# Substitutions in a minibinder against a cold-shock DNA-binding protein

Target sequence, from a Hyphomicrobiales protein of the cold-shock DNA-binding family: MTIGTVKFFNATKGFGFIQPDDGAADVFVHISAVERAGMRTIVEGQKLSFDVVRDNRSGKSAAENLQAA

Starting sequence of the 77-residue minibinder: SFSMKEIAIGLLFTVAIDSPEDIDVSEERIDRLAEKIYNKYVKNSNLSYNEKIDVIDKHAKKVLEELIKEKKAKENQ

Predicted complex (target, then binder):
């Protein structure tokens, strides 16, 4: 479980990045993870709790299990 | 500020996730494709921030279309 701030989110392109509060590398977030969390969107500056999960196909990490923080 | 190379990786990831076809690409391949798009179209451009994002998105979609064609050609052999 990680706390971070939405760095940007482009709903038309369907992705964004979340900047962890601890200074770790920015974490990719796909719009499907936002929808699975029951959120219509996320916006720059929004604080979220999330898990960093590795995508099996690419091996890149992504944010999942988003919650309001 | 964040890196346009990282944005290229995210856009390739996004396009692959959104694809109607199941595209099996390695992390290494995504990184190389993103780097090529960034270097060729973005790195030395005078484009605005949003224009850079749109150019990356356009070329990421073209790359994915080619990967889909390769997959389908292989399946038809």
């Amino acid at each position: 479980m990680t706390i971070g701030t939405v760095k940007f989110f482009n709903a038309t392109k369907g992705f964004g990045f979340i900047q962890p509060d601890d200074g770790a590398a920015d974490v990719f977030v796909h719009i499907s993870a936002v929808e699975r969390a029951g959120m219509r969107t996320i916006v720059e500056g929004q604080k979220l709790s999330f898990d960093v999960v590795r995508d099996n196909r690419s091996g890149k990490s992504a944010a999942e299990n988003l919650q309001a923080a | 500020s964040f890196s346009m190379k990282e944005i290229a990786i995210g856009l390739l990831f996004t396009v692959a996730i959104d694809s109607p076809e199941d595209i099996d690409v390695s992390e290494e391949r995504i990184d190389r494709l993103a780097e090529k798009i960034y270097n060729k179209y973005v790195k030395n451009s005078n484009l605005s921030y949003n224009e850079k994002i749109d150019v990356i998105d356009k070329h990421a979609k073209k790359v994915l279309e080619e990967l889909i064609k390769e997959k389908k050609a292989k399946e038809n052999q």

The site lies mostly on the target's strands, where F8, F15, F17, F28 and H30 form an aromatic surface bordered by the charged residues K7, K13, D26, R57 and K60. The binder lays helix 1 across this surface, with helix 2 beside target S58, G59 and K60, and helix 3 beside target K13.

All structures and effects described here are computed, and none has been measured in the laboratory. Each mutant is compared with the parent sequence, meaning the best design up to that point.

## D18K

The predicted grip of the D18K mutant on the target loosens. In the parent, D18 on helix 1 forms a hydrogen bond with target H30. The mutant cannot be placed reliably on the target, so its contacts are unknown. A lysine side chain cannot accept a hydrogen bond as aspartate can, which may account for the loss. D18 is retained.

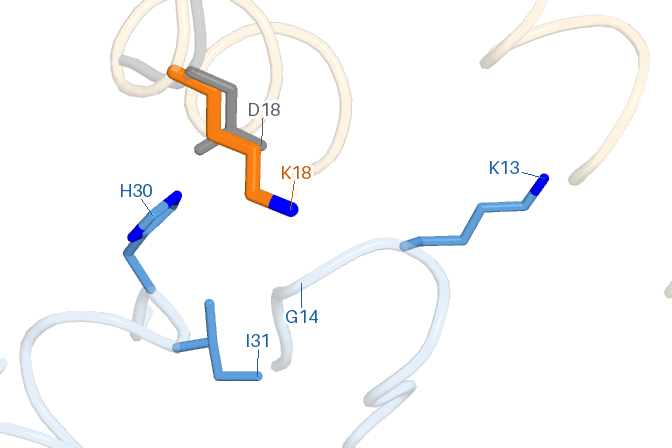
D18K laid onto the parent's pose, with the old side chain in gray, the new one in orange, and target K13, G14, H30 and I31 in blue. Dashes in these pictures mark polar contacts in a single prediction; a bond that most other predictions lack is treated as absent in the text.

## N76L

After N76L, the predicted affinity for the target is about the same. Binder N76 lies at the end of helix 3 and has no stable contact with the target, so its side chain probably contributes little. The mutant's binding pose is uncertain, and the substitution is not kept.

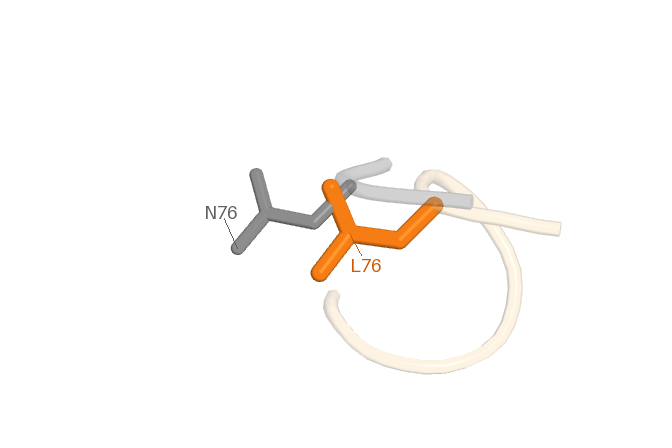
N76L, with no target residue close enough to be drawn.

## I9L

I9L is evaluated for its effect on binding, and the prediction is neutral. In the parent, I9 on helix 1 rests against target K60. Leucine has the same size and a similar hydrophobic character and might do likewise, but the mutant's pose is too uncertain to tell. The parent sequence stays as it is.

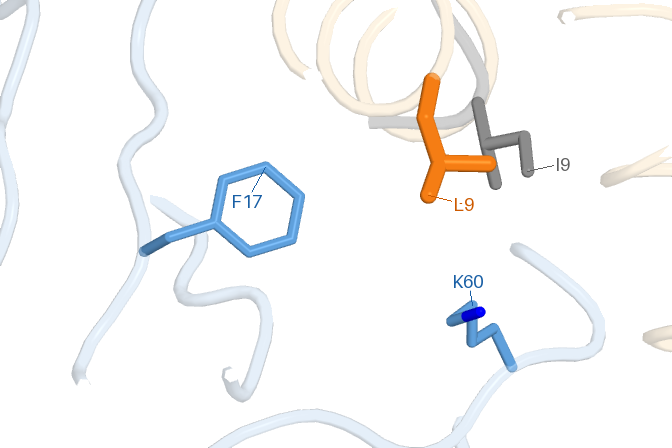
I9L beside target F17 and K60.

## F13M

Here is what F13M does to this binder: it greatly raises predicted affinity. On helix 1, F13 contacts target F28, D55, S58 and K60, whereas M13 contacts only F28 and K60. The slimmer, more flexible methionine probably fits between these target residues more easily than a rigid ring does, so a wider spread of contacts need not mean a better fit. F13M enters the parent sequence.

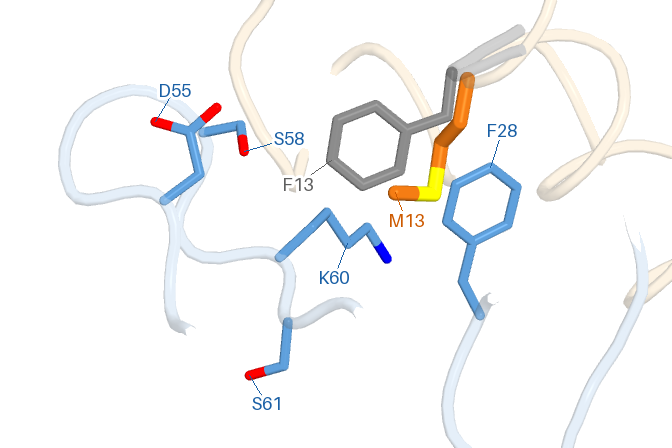
F13M among target F28, D55, S58, K60 and S61.

## I7M

The modelled grip of the I7M mutant neither tightens nor loosens. I7 on helix 1 lies against target F8, and methionine extends this contact to target F15. Elsewhere, binder M13 and D31 lose their interactions with target K60, and binder T14 loses contact with target H30. The gain and the losses may offset each other, and I7 is retained.

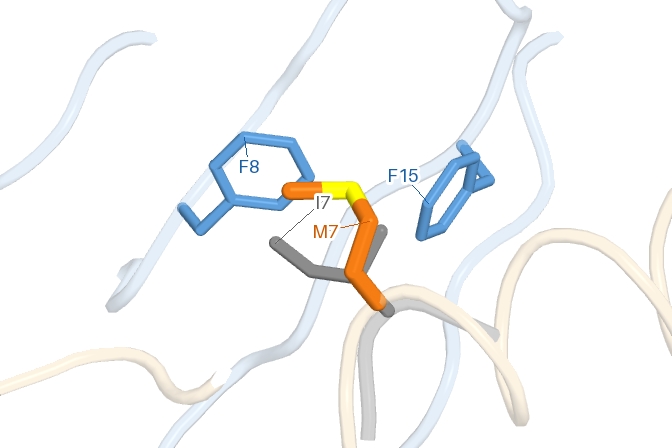
I7M next to target F8 and F15.

## I17Q

After I17Q, the computed affinity is essentially unchanged. I17 on helix 1 touches target F28 and H30, while glutamine keeps only the H30 contact. That a polar side chain is tolerated suggests that hydrophobic contact with target F28 from this position is dispensable. The substitution is not carried forward.

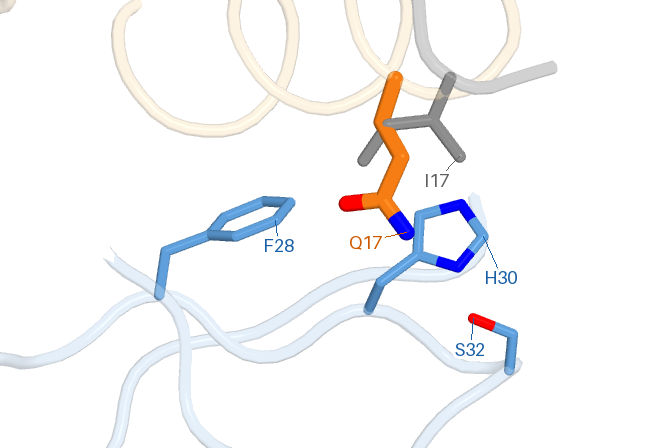
I17Q with target F28, H30 and S32.

## D31E

When D31E is assessed for its effect on binding, the computed call is neutral. D31 on helix 2 forms a salt bridge with target K60. Glutamate keeps the charge on a longer side chain but finds no lasting contact with the target. The bridge therefore seems to contribute little, as is common for ion pairs exposed to water. The parent keeps D31.

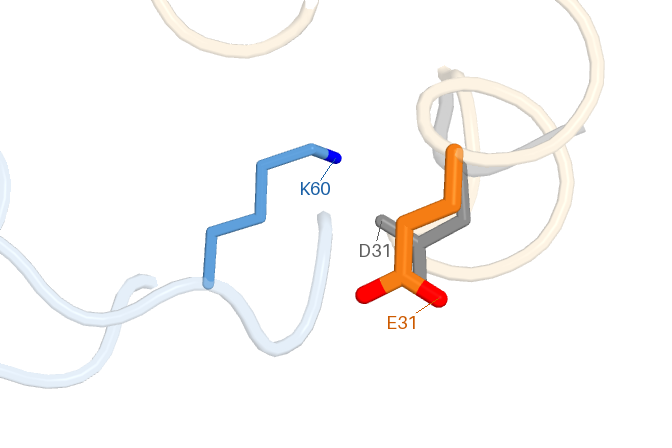
D31E and target K60.

## G10K

G10K has the following effect on this binder: it sharply lowers predicted affinity. G10 on helix 1 only grazes target F15, F17 and F28, and the mutant has no reliable pose. Having no side chain, glycine probably lets the helix lie close to these rings, whereas lysine would force both bulk and charge into a tight hydrophobic space. G10 is retained.

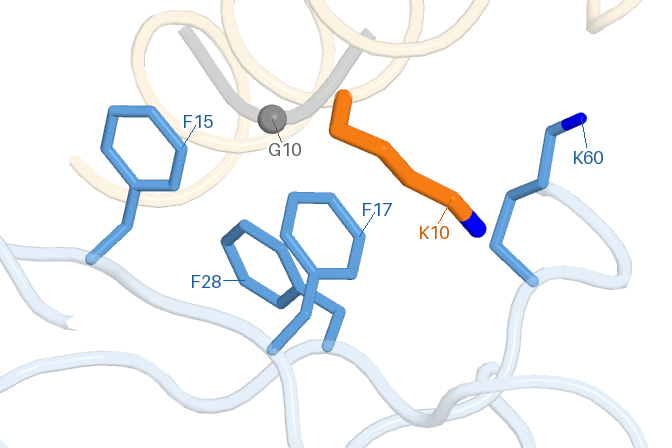
G10K with target F15, F17, F28 and K60.

## E27V

The grip of the E27V mutant is predicted to be neither tighter nor looser. Like E27 on helix 2, valine makes a backbone-to-backbone hydrogen bond with target S58 and lies against target G59 and K60. These interactions apparently do not need the carboxylate. Binder E6 also gains contact with target F17, while binder D31 loses its salt bridge with target K60. The parent sequence is unchanged.

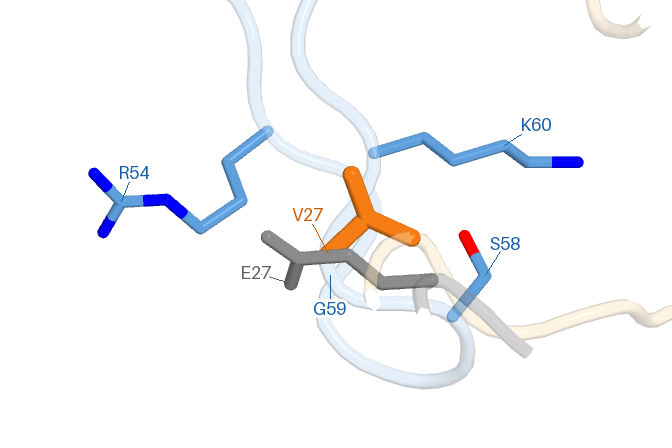
E27V beside target R54, S58, G59 and K60.

## M13V

After M13V, the expected affinity for the target is lower. Valine preserves the contact that M13 on helix 1 makes with target F28, but touches target S58 in place of K60. It may be too short to fill the space that methionine occupies, and its β-branching is less suited to a helix. The benefit of replacing phenylalanine thus seems to involve more than a reduction in size. M13 stays.

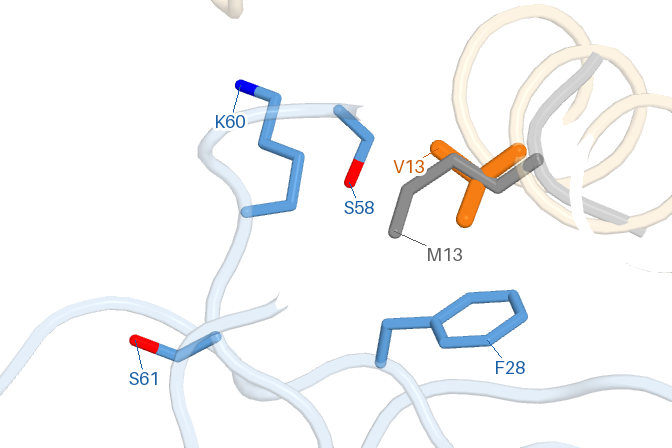
M13V among target F28, S58, K60 and S61.

## I17L

I17L is evaluated for its effect on binding, and the prediction is unfavorable. Isoleucine and leucine at this helix 1 position both sit against target F28 and H30, so the contacts do not explain the decline. The parent keeps I17.

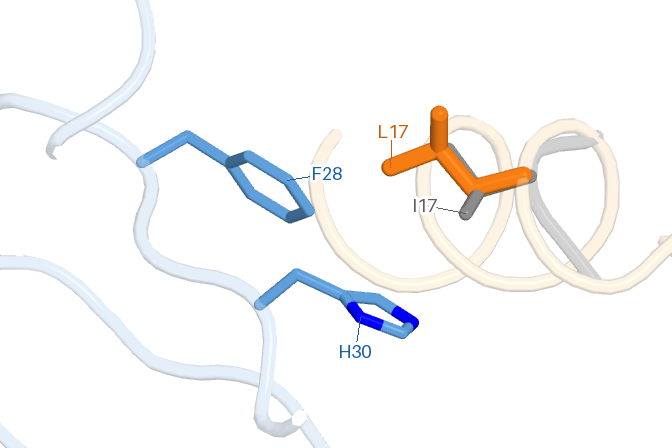
I17L next to target F28 and H30.

## E6K

Here is what E6K is predicted to do: it raises affinity by a large margin. E6 on helix 1 places a negative charge close to target D26, and lysine forms a salt bridge with that same residue. Replacing repulsion with attraction is the likely source of the gain, which comes even though binder E27 and D31 lose their interactions with target K60. E6K joins F13M in the parent sequence.

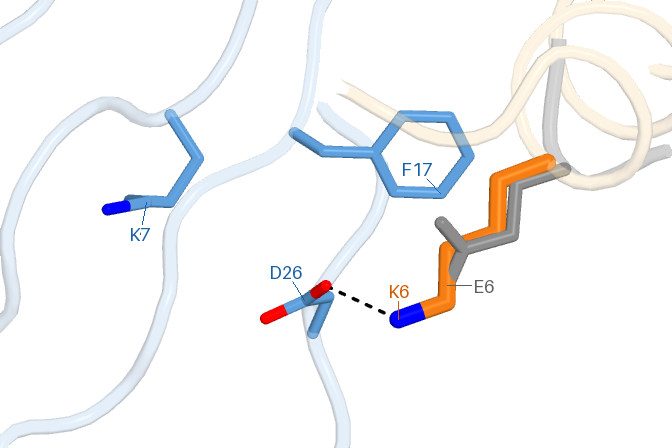
E6K with target K7, F17 and D26.

## I17L, repeated

With I17L now made in the parent carrying K6, the modelled grip neither tightens nor loosens. Leucine again preserves the contacts of I17 with target F28 and H30. This time, binder E27 regains contact with target K60 and binder D31 regains its salt bridge to it, which might offset a local cost. The effect of leucine appears to depend on the surrounding sequence, and I17 is again retained.

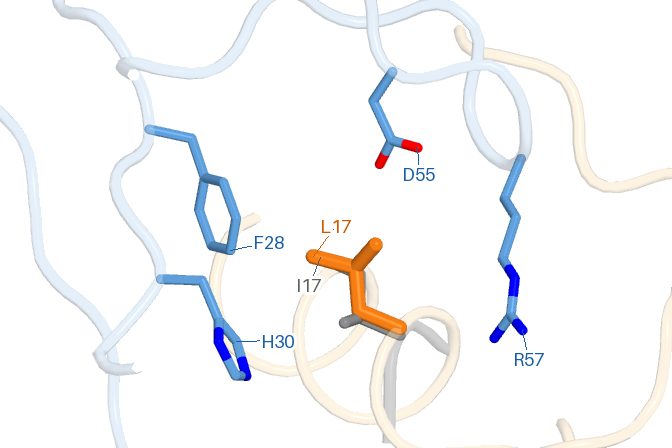
I17L with target F28, H30, D55 and R57.

## I30R

After I30R, the predicted affinity stays about level. I30 on helix 2 rests against target K60. Arginine keeps this contact and adds a hydrogen bond to the backbone of target S58, but it also brings a positive charge close to that lysine. Binder M13 gains contact with target S58, while binder E27 loses its backbone hydrogen bond there. These changes plausibly cancel, and the substitution is not kept.

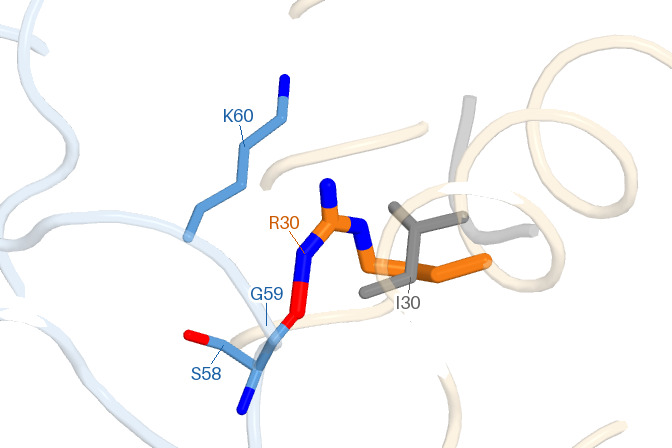
I30R beside target S58, G59 and K60.

## D54Y

For D54Y, the computed call on binding is unfavorable. D54 on helix 3 forms a salt bridge with target K13, whereas tyrosine makes no persistent contact with the target. Binder E27 recovers its contact with target K60, apparently without making up the difference. The charge pairing at target K13 seems to matter more than the one between binder D31 and target K60. D54 is retained.

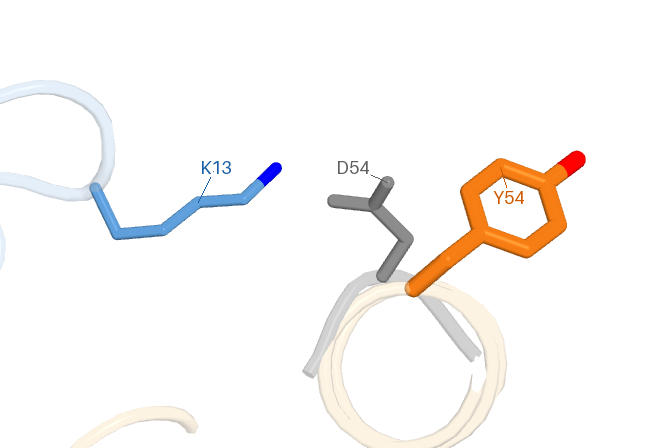
D54Y and target K13.

## G10F

G10F acts on this binder as follows: it greatly lowers predicted affinity. Where glycine only brushes target F15, F17 and F28, phenylalanine packs against them. Binder I7 gains contact with target F15, and binder E27 gains contact and a salt bridge with target K60, but binder F2 loses its hold on target K7 and F8. The added ring probably props helix 1 out of its preferred position, at a cost that the new contacts do not repay. The parent keeps G10.

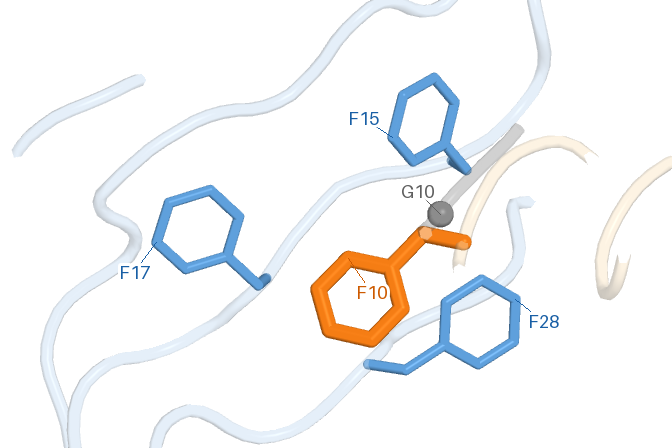
G10F with target F15, F17 and F28.

## F2N

The grip of the F2N mutant is predicted to loosen. F2, in the binder's N-terminal loop, lies against target K7, F8 and F17, while asparagine has no stable partner on the target. Binder K6 gains contact with target F17 but also comes near the like charge of target K7. The likeliest cause of the decline is that a small polar side chain cannot replace a ring on this aromatic patch. F2 stays.

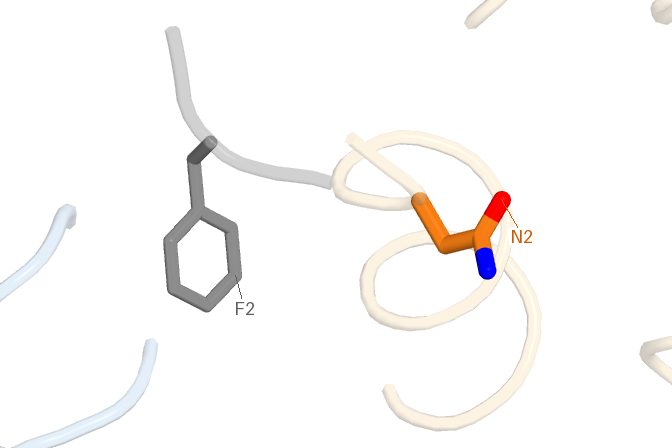
F2N, with the parent binder laid onto the mutant's pose and no target residue close enough to be drawn.

## G10A

After G10A, the computed affinity is lower. Alanine turns the glancing approach of G10 to target F15, F17 and F28 into direct packing. Binder F2, I7 and I9 also gain contacts with target D26, F15 and K60, respectively. Even a methyl group nonetheless seems to crowd this part of helix 1. The penalty is smaller than with lysine or phenylalanine, consistent with a lack of space, and G10 is retained.

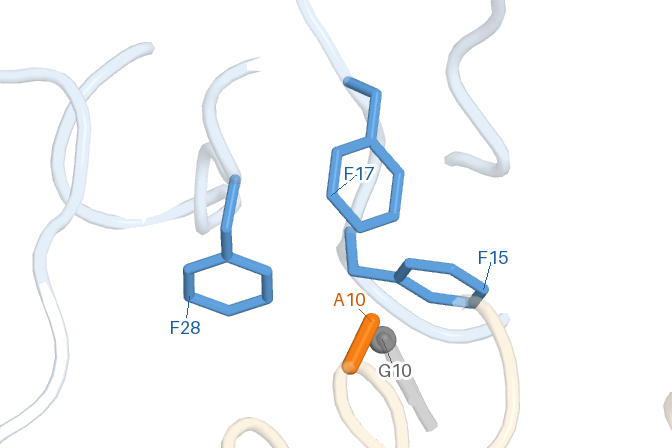
G10A with target F15, F17 and F28.

## I30H

I30H is evaluated for its effect on binding, and the prediction is favorable. Like isoleucine, histidine at this helix 2 position rests against target K60. Binder K6 gains contact with target F17, and binder E27 with target G59 and K60. Being mostly uncharged, histidine may offer the lysine a polar neighbor without the repulsion that arginine brings, although the contacts alone do not settle the cause. I30H is carried forward.

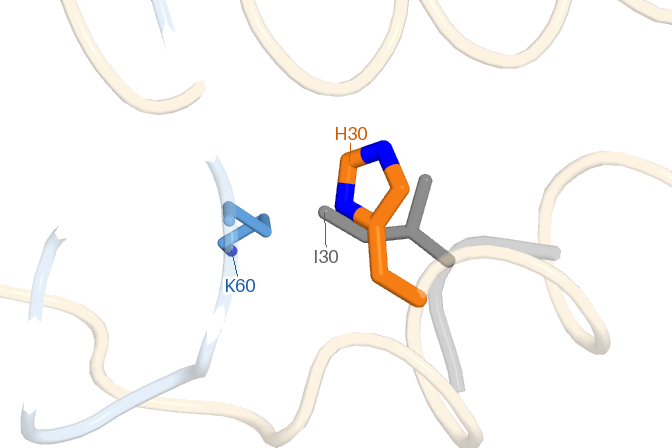
I30H and target K60.

## E6K, F13M and I30H together

The best design of the series carries E6K, F13M and I30H. It is predicted to bind far better than the starting design, and its interface is modelled with confidence.

Final binder sequence: SFSMKKIAIGLLMTVAIDSPEDIDVSEERHDRLAEKIYNKYVKNSNLSYNEKIDVIDKHAKKVLEELIKEKKAKENQ

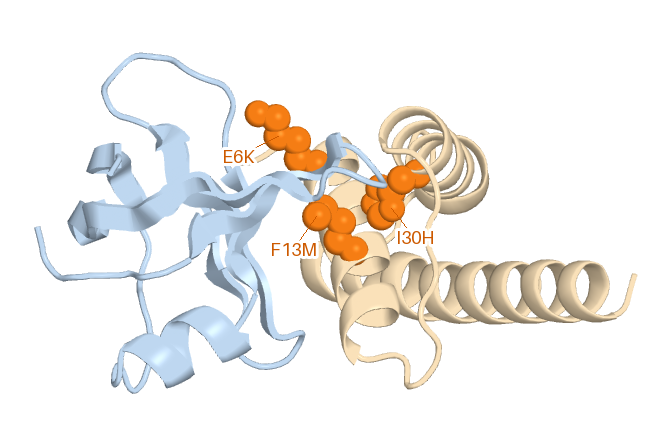
The whole final complex, with the target in pale blue, the binder in pale orange, and the side chains from E6K, F13M and I30H as orange spheres.

## What this target wants from a binder

The predictions favor a helix lying close against the target's aromatic surface, with glycine at binder position 10 over target F15, F17 and F28. Around it, they favor an aromatic ring at position 2, a positive charge at position 6 opposite target D26, and a long, flexible hydrophobic side chain such as methionine at position 13. Binder I7, L11, T14 and I17 complete the modelled packing, although L11 and T14 are not varied here.

At the edges of the site, the predictions favor aspartate at binder position 18 for a hydrogen bond with target H30, a negative charge at position 54 to pair with target K13, and histidine at position 30 against target K60. Binder positions 7, 9, 27, 31 and 76 each tolerate the substitution tried, and position 17 accepts glutamine, while leucine there is neutral at best.

By the same predictions, a binder should avoid anything larger than glycine at position 10, a negative charge at position 6, phenylalanine or valine at position 13, and substitutions that give up the contacts made by its F2, D18 or D54.